Shaping a nanobody against an ASCH domain protein

A proline in a surface loop marks this site on an ASCH domain-containing protein from Enterobacterales. A valine and a lysine follow it in the chain, and a helix and a second loop lie nearby. Every structure and binding outcome here is a computed prediction rather than a measurement.

Target sequence: MKEILISIKPKYISQILKGNKTIELRKKVGRFFMPNAEIYLYSSSPVKALVAKARIKDVEKVTLKDLNERKADILKAACISEDDFDVYYNGCDSSYLIYLEGVVLFERPLSLAELRHYGFTPPQSFCYLDNELHSFLVAEGLI

Starting nanobody: QVQLVESGGGLVQPGRSLRLSCAASGYTLSGQELAWYRQAPGKQRELVASIDRYGSGNYADSVKGRFTISRDNGKNTVYLQMNSLKPEDTAVYYCNVLFRDYWGQGTQVTVSS

Computed backbone of the complex, before any changes:
Amino acid sequence: MKEILISIKPKYISQILKGNKTIELRKKVGRFFMPNAEIYLYSSSPVKALVAKARIKDVEKVTLKDLNERKADILKAACISEDDFDVYYNGCDSSYLIYLEGVVLFERPLSLAELRHYGFTPPQSFCYLDNELHSFLVAEGLI
Amino acid sequence: QVQLVESGGGLVQPGRSLRLSCAASGYTLSGQELAWYRQAPGKQRELVASIDRYGSGNYADSVKGRFTISRDNGKNTVYLQMNSLKPEDTAVYYCNVLFRDYWGQGTQVTVSS
């Protein structure tokens, strides 16, 4: 099982940490997006730091019909505005709902400058954690 | 107990500058990523700038090139230099240890002619 690193805007990271945002919305996922997968949260600009980890509770593929029927509940659980939701899903046939649990904020963030020493490049959406970065996180006592 | 105390706000004309300070007690800022947030009337609190433990700053697009975040670990203090202030910068400004639930009362910045 590969560990996942996902890029999320700081405002949504804040909502995850408060327990308000329990679902992450993605148009596409990778092969290893499955229940019990470890997922690391990289906060994008302006923060640019690895800040937390969570666990995938479940991954649900849904049609546009399902999205529209459940829209109010999805907007609430994903902490996304109706306008942002409509823009994101314009022209889409389906989506993935990634259910998050077990969220843990790191004792301190790891800045992009630190992460680059281990060959890290911020992904546009997600990447898989390589062995060197994993070992660094262990050595820092973060995992 | 952790306390964050923001200062340096005020009423200024557009185009002027202010320097905000935030002093921490009960918590050591060294080694942490620090942030400034602002909250305008009727709006949600938004991240303005952050600074890593090595002093590298990152900024929201709305303030990039005008604001500079800095830190003095010896004084356990984080700063926000705000240049070329605009009316849309009017807000209460809060410092924060990034993603921690440590908030002070904030300092009011009002930019008006």

Residues are numbered sequentially along each chain, not by an antibody scheme. The binder's CDR2 loop initially meets target Pro46, while Phe99 in its CDR3 loop sits in a largely nonpolar target patch that includes Ile13, Leu17, Val47, Val51 and Leu105. All changes are in the binder, and each variant is compared with the reference, the best design so far.

What happens with arginine in place of Gln32 and leucine in place of Phe99? Predicted affinity falls. Gln32, in CDR1, only grazes target residues 107 to 109, whereas Phe99 has extensive nonpolar contacts. Losing the ring is the likelier cause, but the changes come together and the variant cannot be placed reliably.

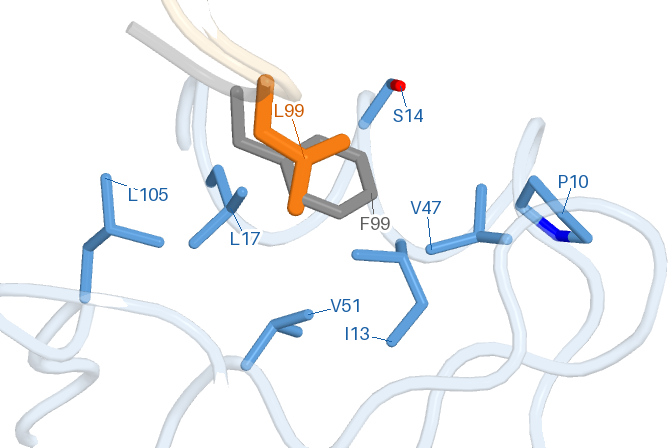
Leucine (orange) in place of Phe99 (gray), with target residues including Ile13, Leu17 and Leu105 in blue. Throughout, dashed lines are the polar contacts of just the one model drawn; only those that persist from model to model count as bonds in the text.

How does glycine in place of Tyr59 fare? Computed binding goes up sharply, and this variant becomes the reference. Either residue at this CDR2 position only brushes target Pro46. Elsewhere, binder Tyr54 gains a hydrogen bond to target Glu114, and binder Asp52 loses one to target Ser111. Glycine may let the backbone settle differently, but the contacts do not explain so large a gain.

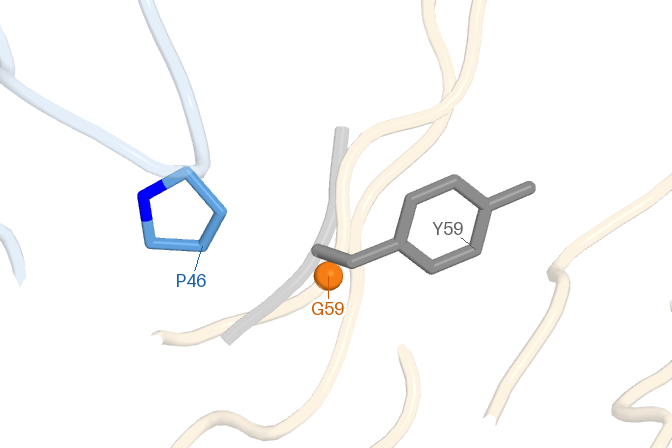
Glycine in place of Tyr59, beside target Pro46.

What does valine in place of Arg100 do? It is predicted to weaken binding greatly. This CDR3 arginine rests against target Leu105 and hydrogen-bonds to the backbone of Phe106 and Glu107. Short, nonpolar valine probably cannot reproduce those interactions, and no dependable pose emerges.

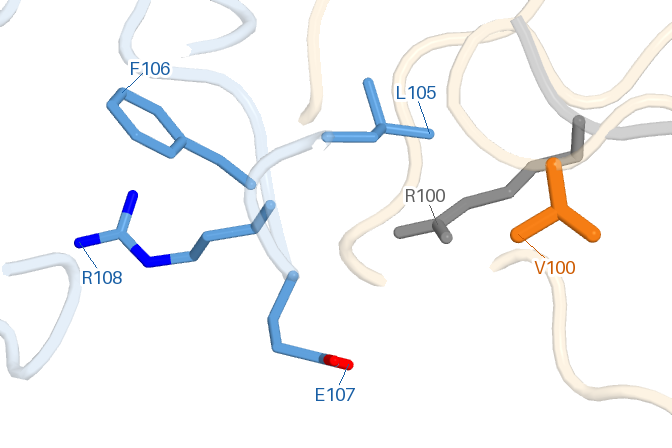
Valine in place of Arg100, overlaid on the earlier pose near target Leu105, Phe106 and Glu107.

What about phenylalanine in place of Leu98 with leucine in place of Phe99? The variant ranks far lower. In the reference, Leu98 touches target Val47 and Phe99 occupies the nonpolar patch. The swap leaves the pose uncertain, suggesting that a ring next door cannot substitute for one at 99.

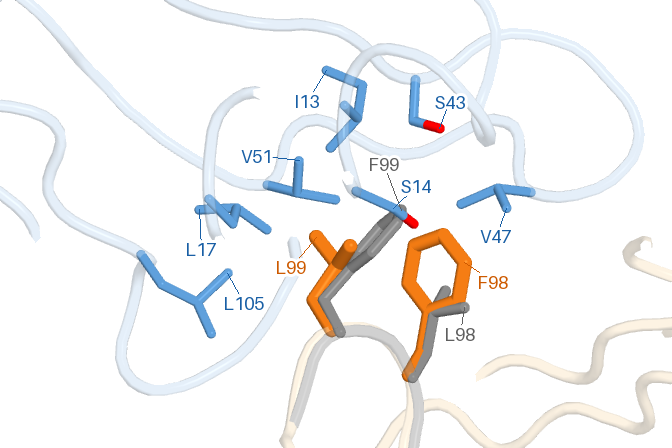
Phenylalanine in place of Leu98 and leucine in place of Phe99, overlaid on the earlier pose near target Leu17, Val47 and Leu105.

Where does glycine in place of Arg100 lead? Predicted affinity falls steeply. No side chain remains to reach target Leu105 or the adjacent backbone, and the binder finds no convincing placement. As with valine, the result suggests that this reference relies on arginine's reach and hydrogen bonding.

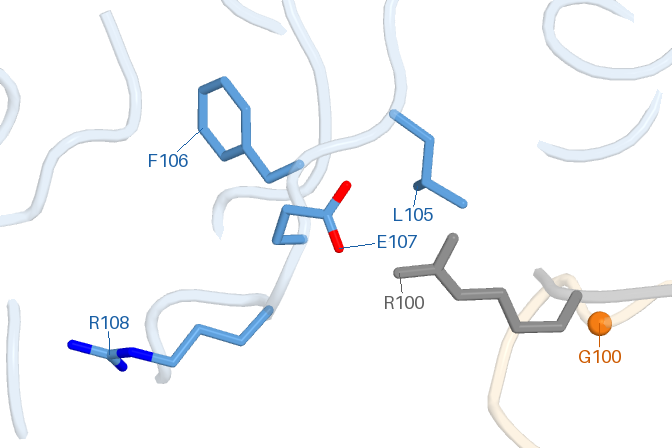
Glycine in place of Arg100, overlaid on the earlier pose beside target Leu105 through Arg108.

What comes of tyrosine in place of both Ser50 and Phe99? Predicted affinity rises, and both changes carry forward. In CDR2, Tyr50 trades serine's hydrogen bond to the target Pro46 backbone for packing against Pro46 and Val47, nonpolar surfaces that suit a ring. Tyr99 keeps much of the old patch, including target Ile13, Leu17 and Leu105. Binder Arg53 also loses a potentially repulsive approach to target Arg108, although some packing elsewhere disappears. Neither change can take sole credit.

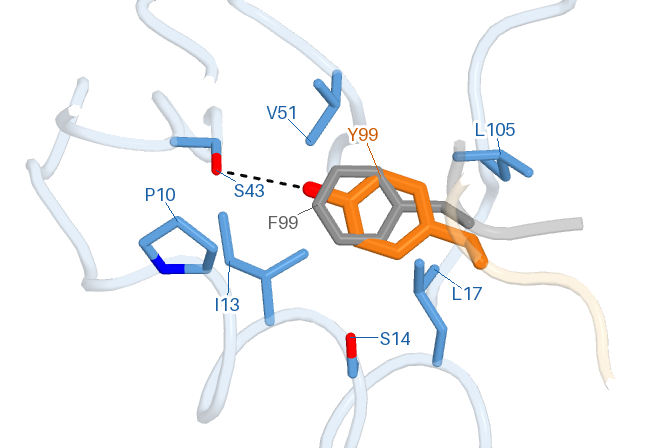
Tyrosine in place of Phe99, among target Ile13, Ser14, Leu17, Val51 and Leu105.

How do phenylalanine in place of Tyr99 and glycine in place of Asp101 compare? Computed binding goes far down. The binder adopts a different pose, with Phe99 against target Val29, Val59 and Tyr96. Since phenylalanine occupies the original patch in earlier designs, Asp101 may help hold CDR3 in shape despite only skimming target Lys18, but its effect is not isolated.

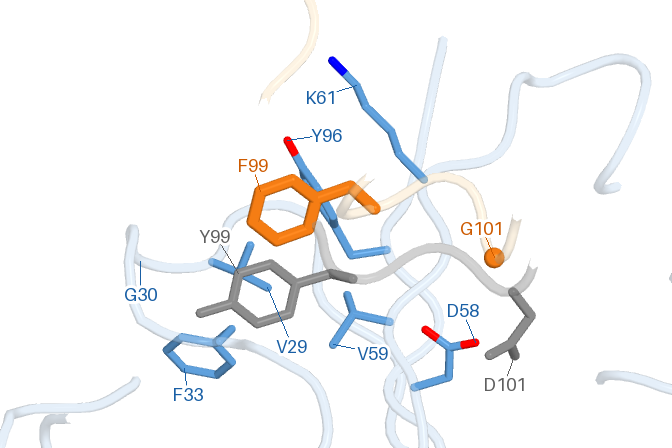
Phenylalanine in place of Tyr99 and glycine in place of Asp101, with the old binder overlaid on the new pose near target Val29, Val59 and Tyr96.

What follows from glutamine in place of Leu98 and histidine in place of Tyr99? The pair is predicted to weaken binding severely. The original residues meet target Val47 and the nonpolar patch, which probably suit these more polar replacements poorly. The variant's own contacts are too uncertain to read.

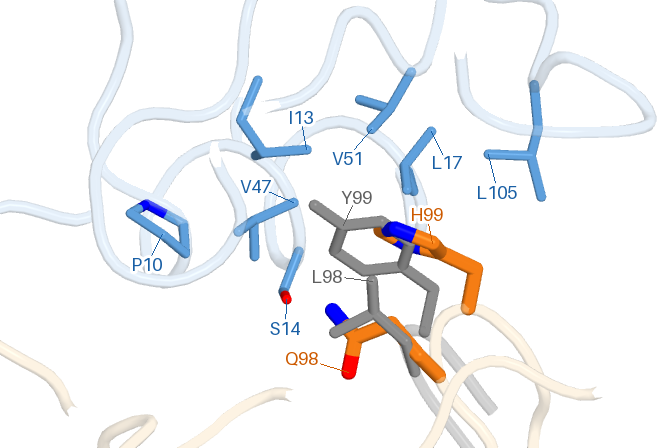
Glutamine in place of Leu98 and histidine in place of Tyr99, with target Leu17, Val47 and Leu105.

And glutamate in place of Gly59 with phenylalanine in place of Arg100? This variant ranks much lower and has no trustworthy pose. Gly59 only brushes target Ser45 and Pro46, and Arg100 has no consistent target contact in this reference, so lost contacts do not explain the drop.

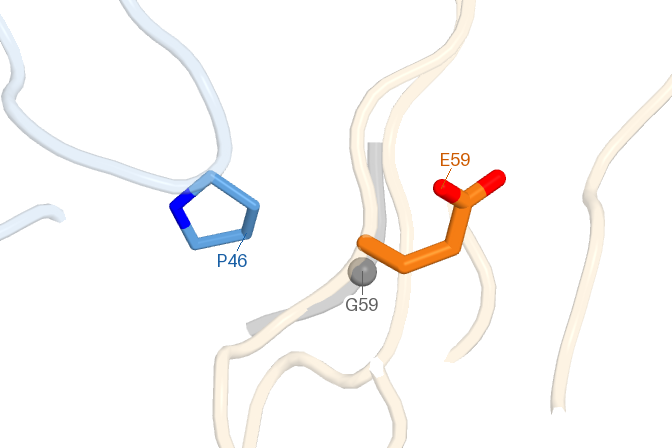
Glutamate in place of Gly59, near target Pro46.

What is the effect of methionine in place of Asn58? Predicted affinity falls. This CDR2 asparagine both touches target Pro46 and hydrogen-bonds to its backbone. Methionine lies against Pro46 and Lys48, but the added packing apparently does not repay the missing bond.

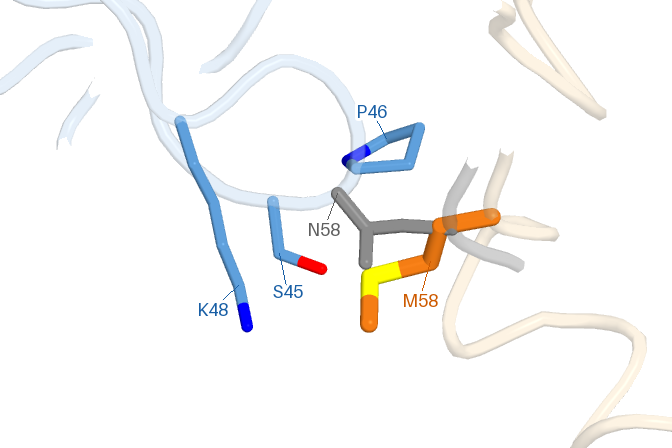
Methionine in place of Asn58, alongside target Ser45, Pro46 and Lys48.

How does the binder respond to phenylalanine in place of Tyr50? Computed binding goes down. Both rings lie against target Pro46 and Val47, so the tyrosine hydroxyl seems to contribute something that the contacts do not reveal.

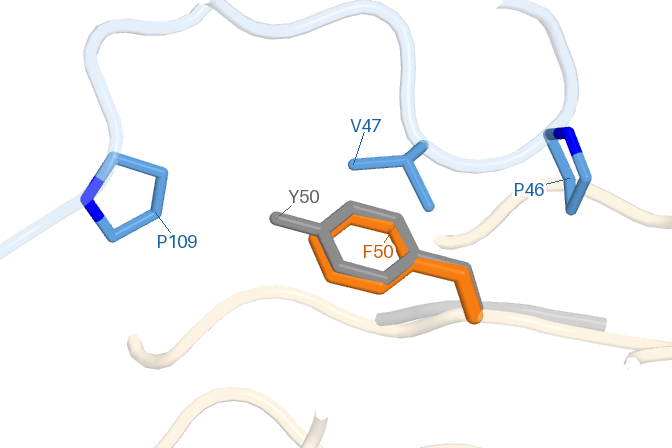
Phenylalanine in place of Tyr50, with target Pro46, Val47 and Pro109.

What does leucine in place of Tyr99 bring? Predicted affinity falls a long way. Tyrosine spans the target patch from Ile13 and Leu17 to Val51 and Leu105, while the leucine variant has no settled pose. Like both earlier variants with Leu99, it suggests that the patch needs a broad ring as well as nonpolar character.

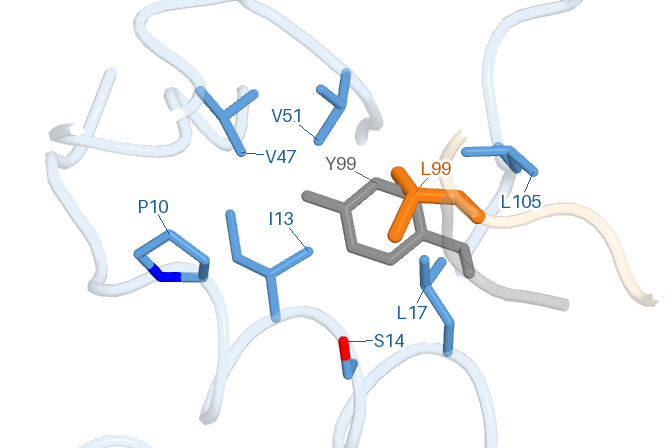
Leucine in place of Tyr99, with target Ile13, Leu17, Val51 and Leu105.

What about serine in place of Leu98? The variant ranks lower. Small, polar serine loses leucine's contact with target Val47, and a new contact between binder framework Leu47 and target Pro10 apparently fails to compensate.

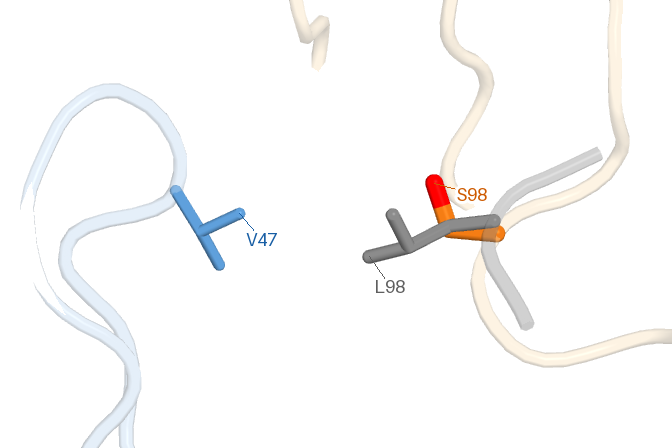
Serine in place of Leu98, near target Val47.

How do leucine in place of Glu33 and aspartate in place of Asn58 fare? Computed binding goes down sharply. Position 33, in CDR1, still meets target Pro109, but Asp58 loses the Pro46 hydrogen bond and only grazes target Lys48. The pose shifts, giving binder Arg53 a salt bridge with target Glu114 but also bringing it near the like-charged Arg108. Either change could be responsible.

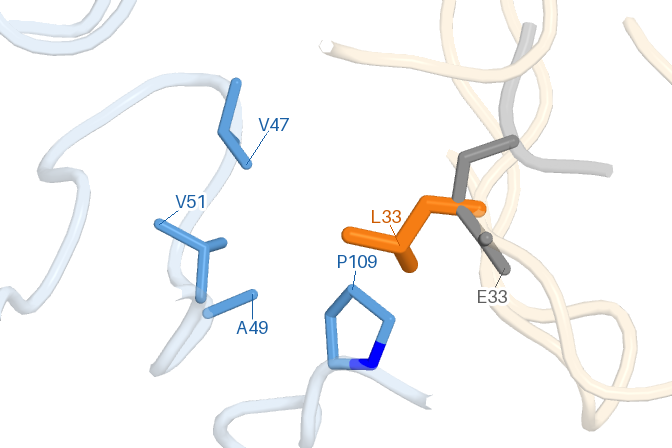
Leucine in place of Glu33, with target Val47, Ala49, Val51 and Pro109.

What if aspartate in place of Asn58 comes with asparagine in place of Asp101? Predicted affinity falls heavily. Asp58 gains a salt bridge to target Lys48, but its charged side chain cannot donate a hydrogen bond to the Pro46 backbone. Asn101 loses aspartate's faint contact with target Lys18. The backbone bond may be worth more than the salt bridge, though the change at 101 could also matter.

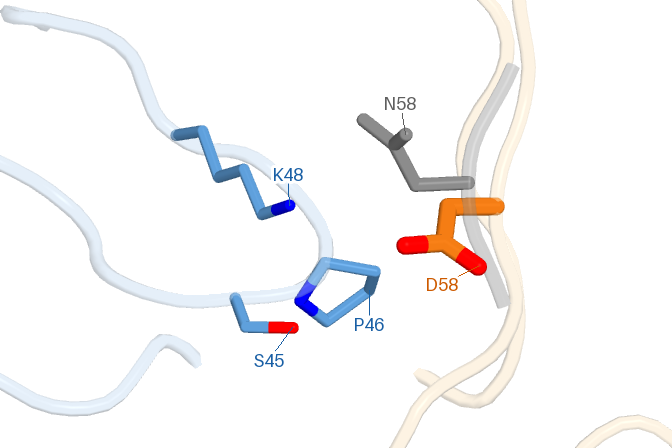
Aspartate in place of Asn58, beside target Ser45, Pro46 and Lys48.

What does tyrosine in place of Leu98 do? It is predicted to strengthen binding, and the variant becomes the reference. Tyr98 keeps the contact with target Val47, perhaps covering it more fully. Nearby contacts readjust: binder Leu47 reaches target Pro10, binder Asn58 reaches target Lys48, and Tyr99 exchanges target Ile13 and Ser14 for Pro109.

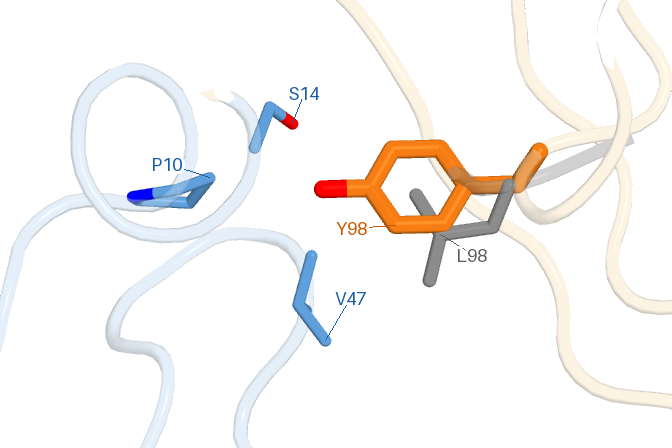
Tyrosine in place of Leu98, with target Pro10, Ser14 and Val47.

What comes of tyrosine in place of Asn58 and phenylalanine in place of Tyr98? The variant ranks far lower. It gives up the amide that bonds to target Pro46 and the hydroxyl on the ring beside Val47. Without a reliable pose, the cause remains unclear, though losing Asn58 fits the earlier results.

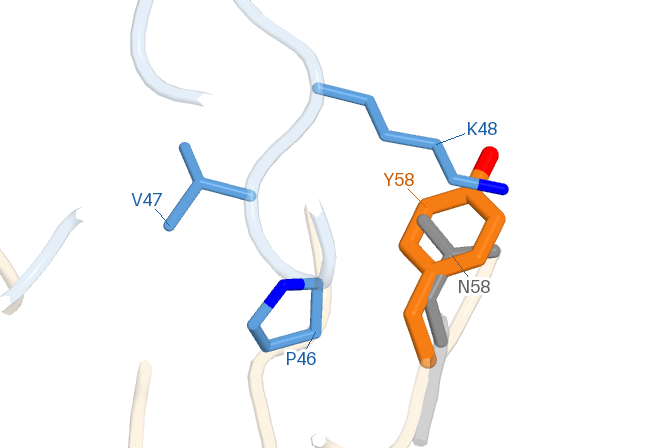
Tyrosine in place of Asn58, near target Pro46, Val47 and Lys48.

What happens with serine in place of Glu33 and glycine in place of Asn58? Computed binding goes down steeply. Ser33 scarcely reaches target Pro109, and Gly58 only brushes target Pro46, without the hydrogen bond. Shortening both side chains probably removes useful contact with both target loops.

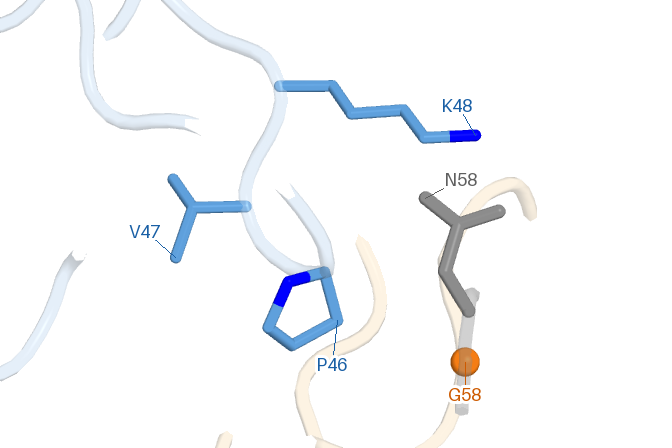
Glycine in place of Asn58, near target Pro46, Val47 and Lys48.

The best design overall carries glycine in place of Tyr59 and tyrosine in place of Ser50, Leu98 and Phe99. It ranks far higher than the start, and its interface is predicted with confidence.

Final nanobody: QVQLVESGGGLVQPGRSLRLSCAASGYTLSGQELAWYRQAPGKQRELVAYIDRYGSGNGADSVKGRFTISRDNGKNTVYLQMNSLKPEDTAVYYCNVYYRDYWGQGTQVTVSS

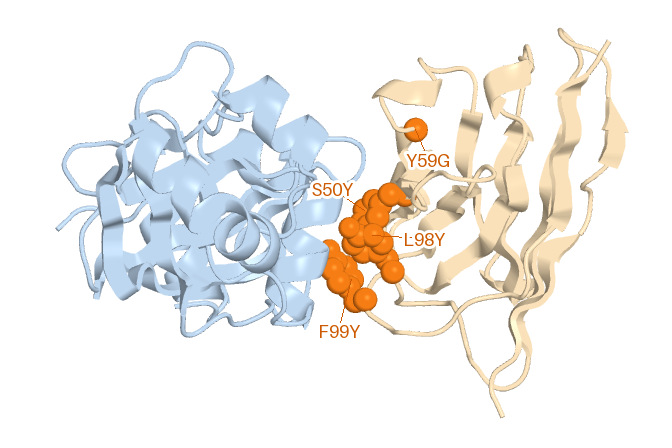
The whole final complex, with the target pale blue, the binder pale orange and side chains that differ from the start as orange spheres.

The predictions favor a binder that surrounds target Pro46 and Val47. That means tyrosine at binder positions 50 and 98 for packing, asparagine at 58 for its hydrogen bond to the target backbone, and framework Leu47 and Ala60 against the proline. They also favor a broad ring, tyrosine or phenylalanine, at 99 against target Leu105, and glycine at 59, although it makes little contact. Binder Glu33 and Arg53 complete the interface at target Pro109 and Arg108.

The same predictions argue against leucine at 99, serine at 98, removing the Tyr50 hydroxyl, or trading Asn58 for extra packing or charge. Binder Arg100 and Asp101 are safest kept, though Arg100's contacts fade in later designs and Asp101 is only ever changed alongside another residue.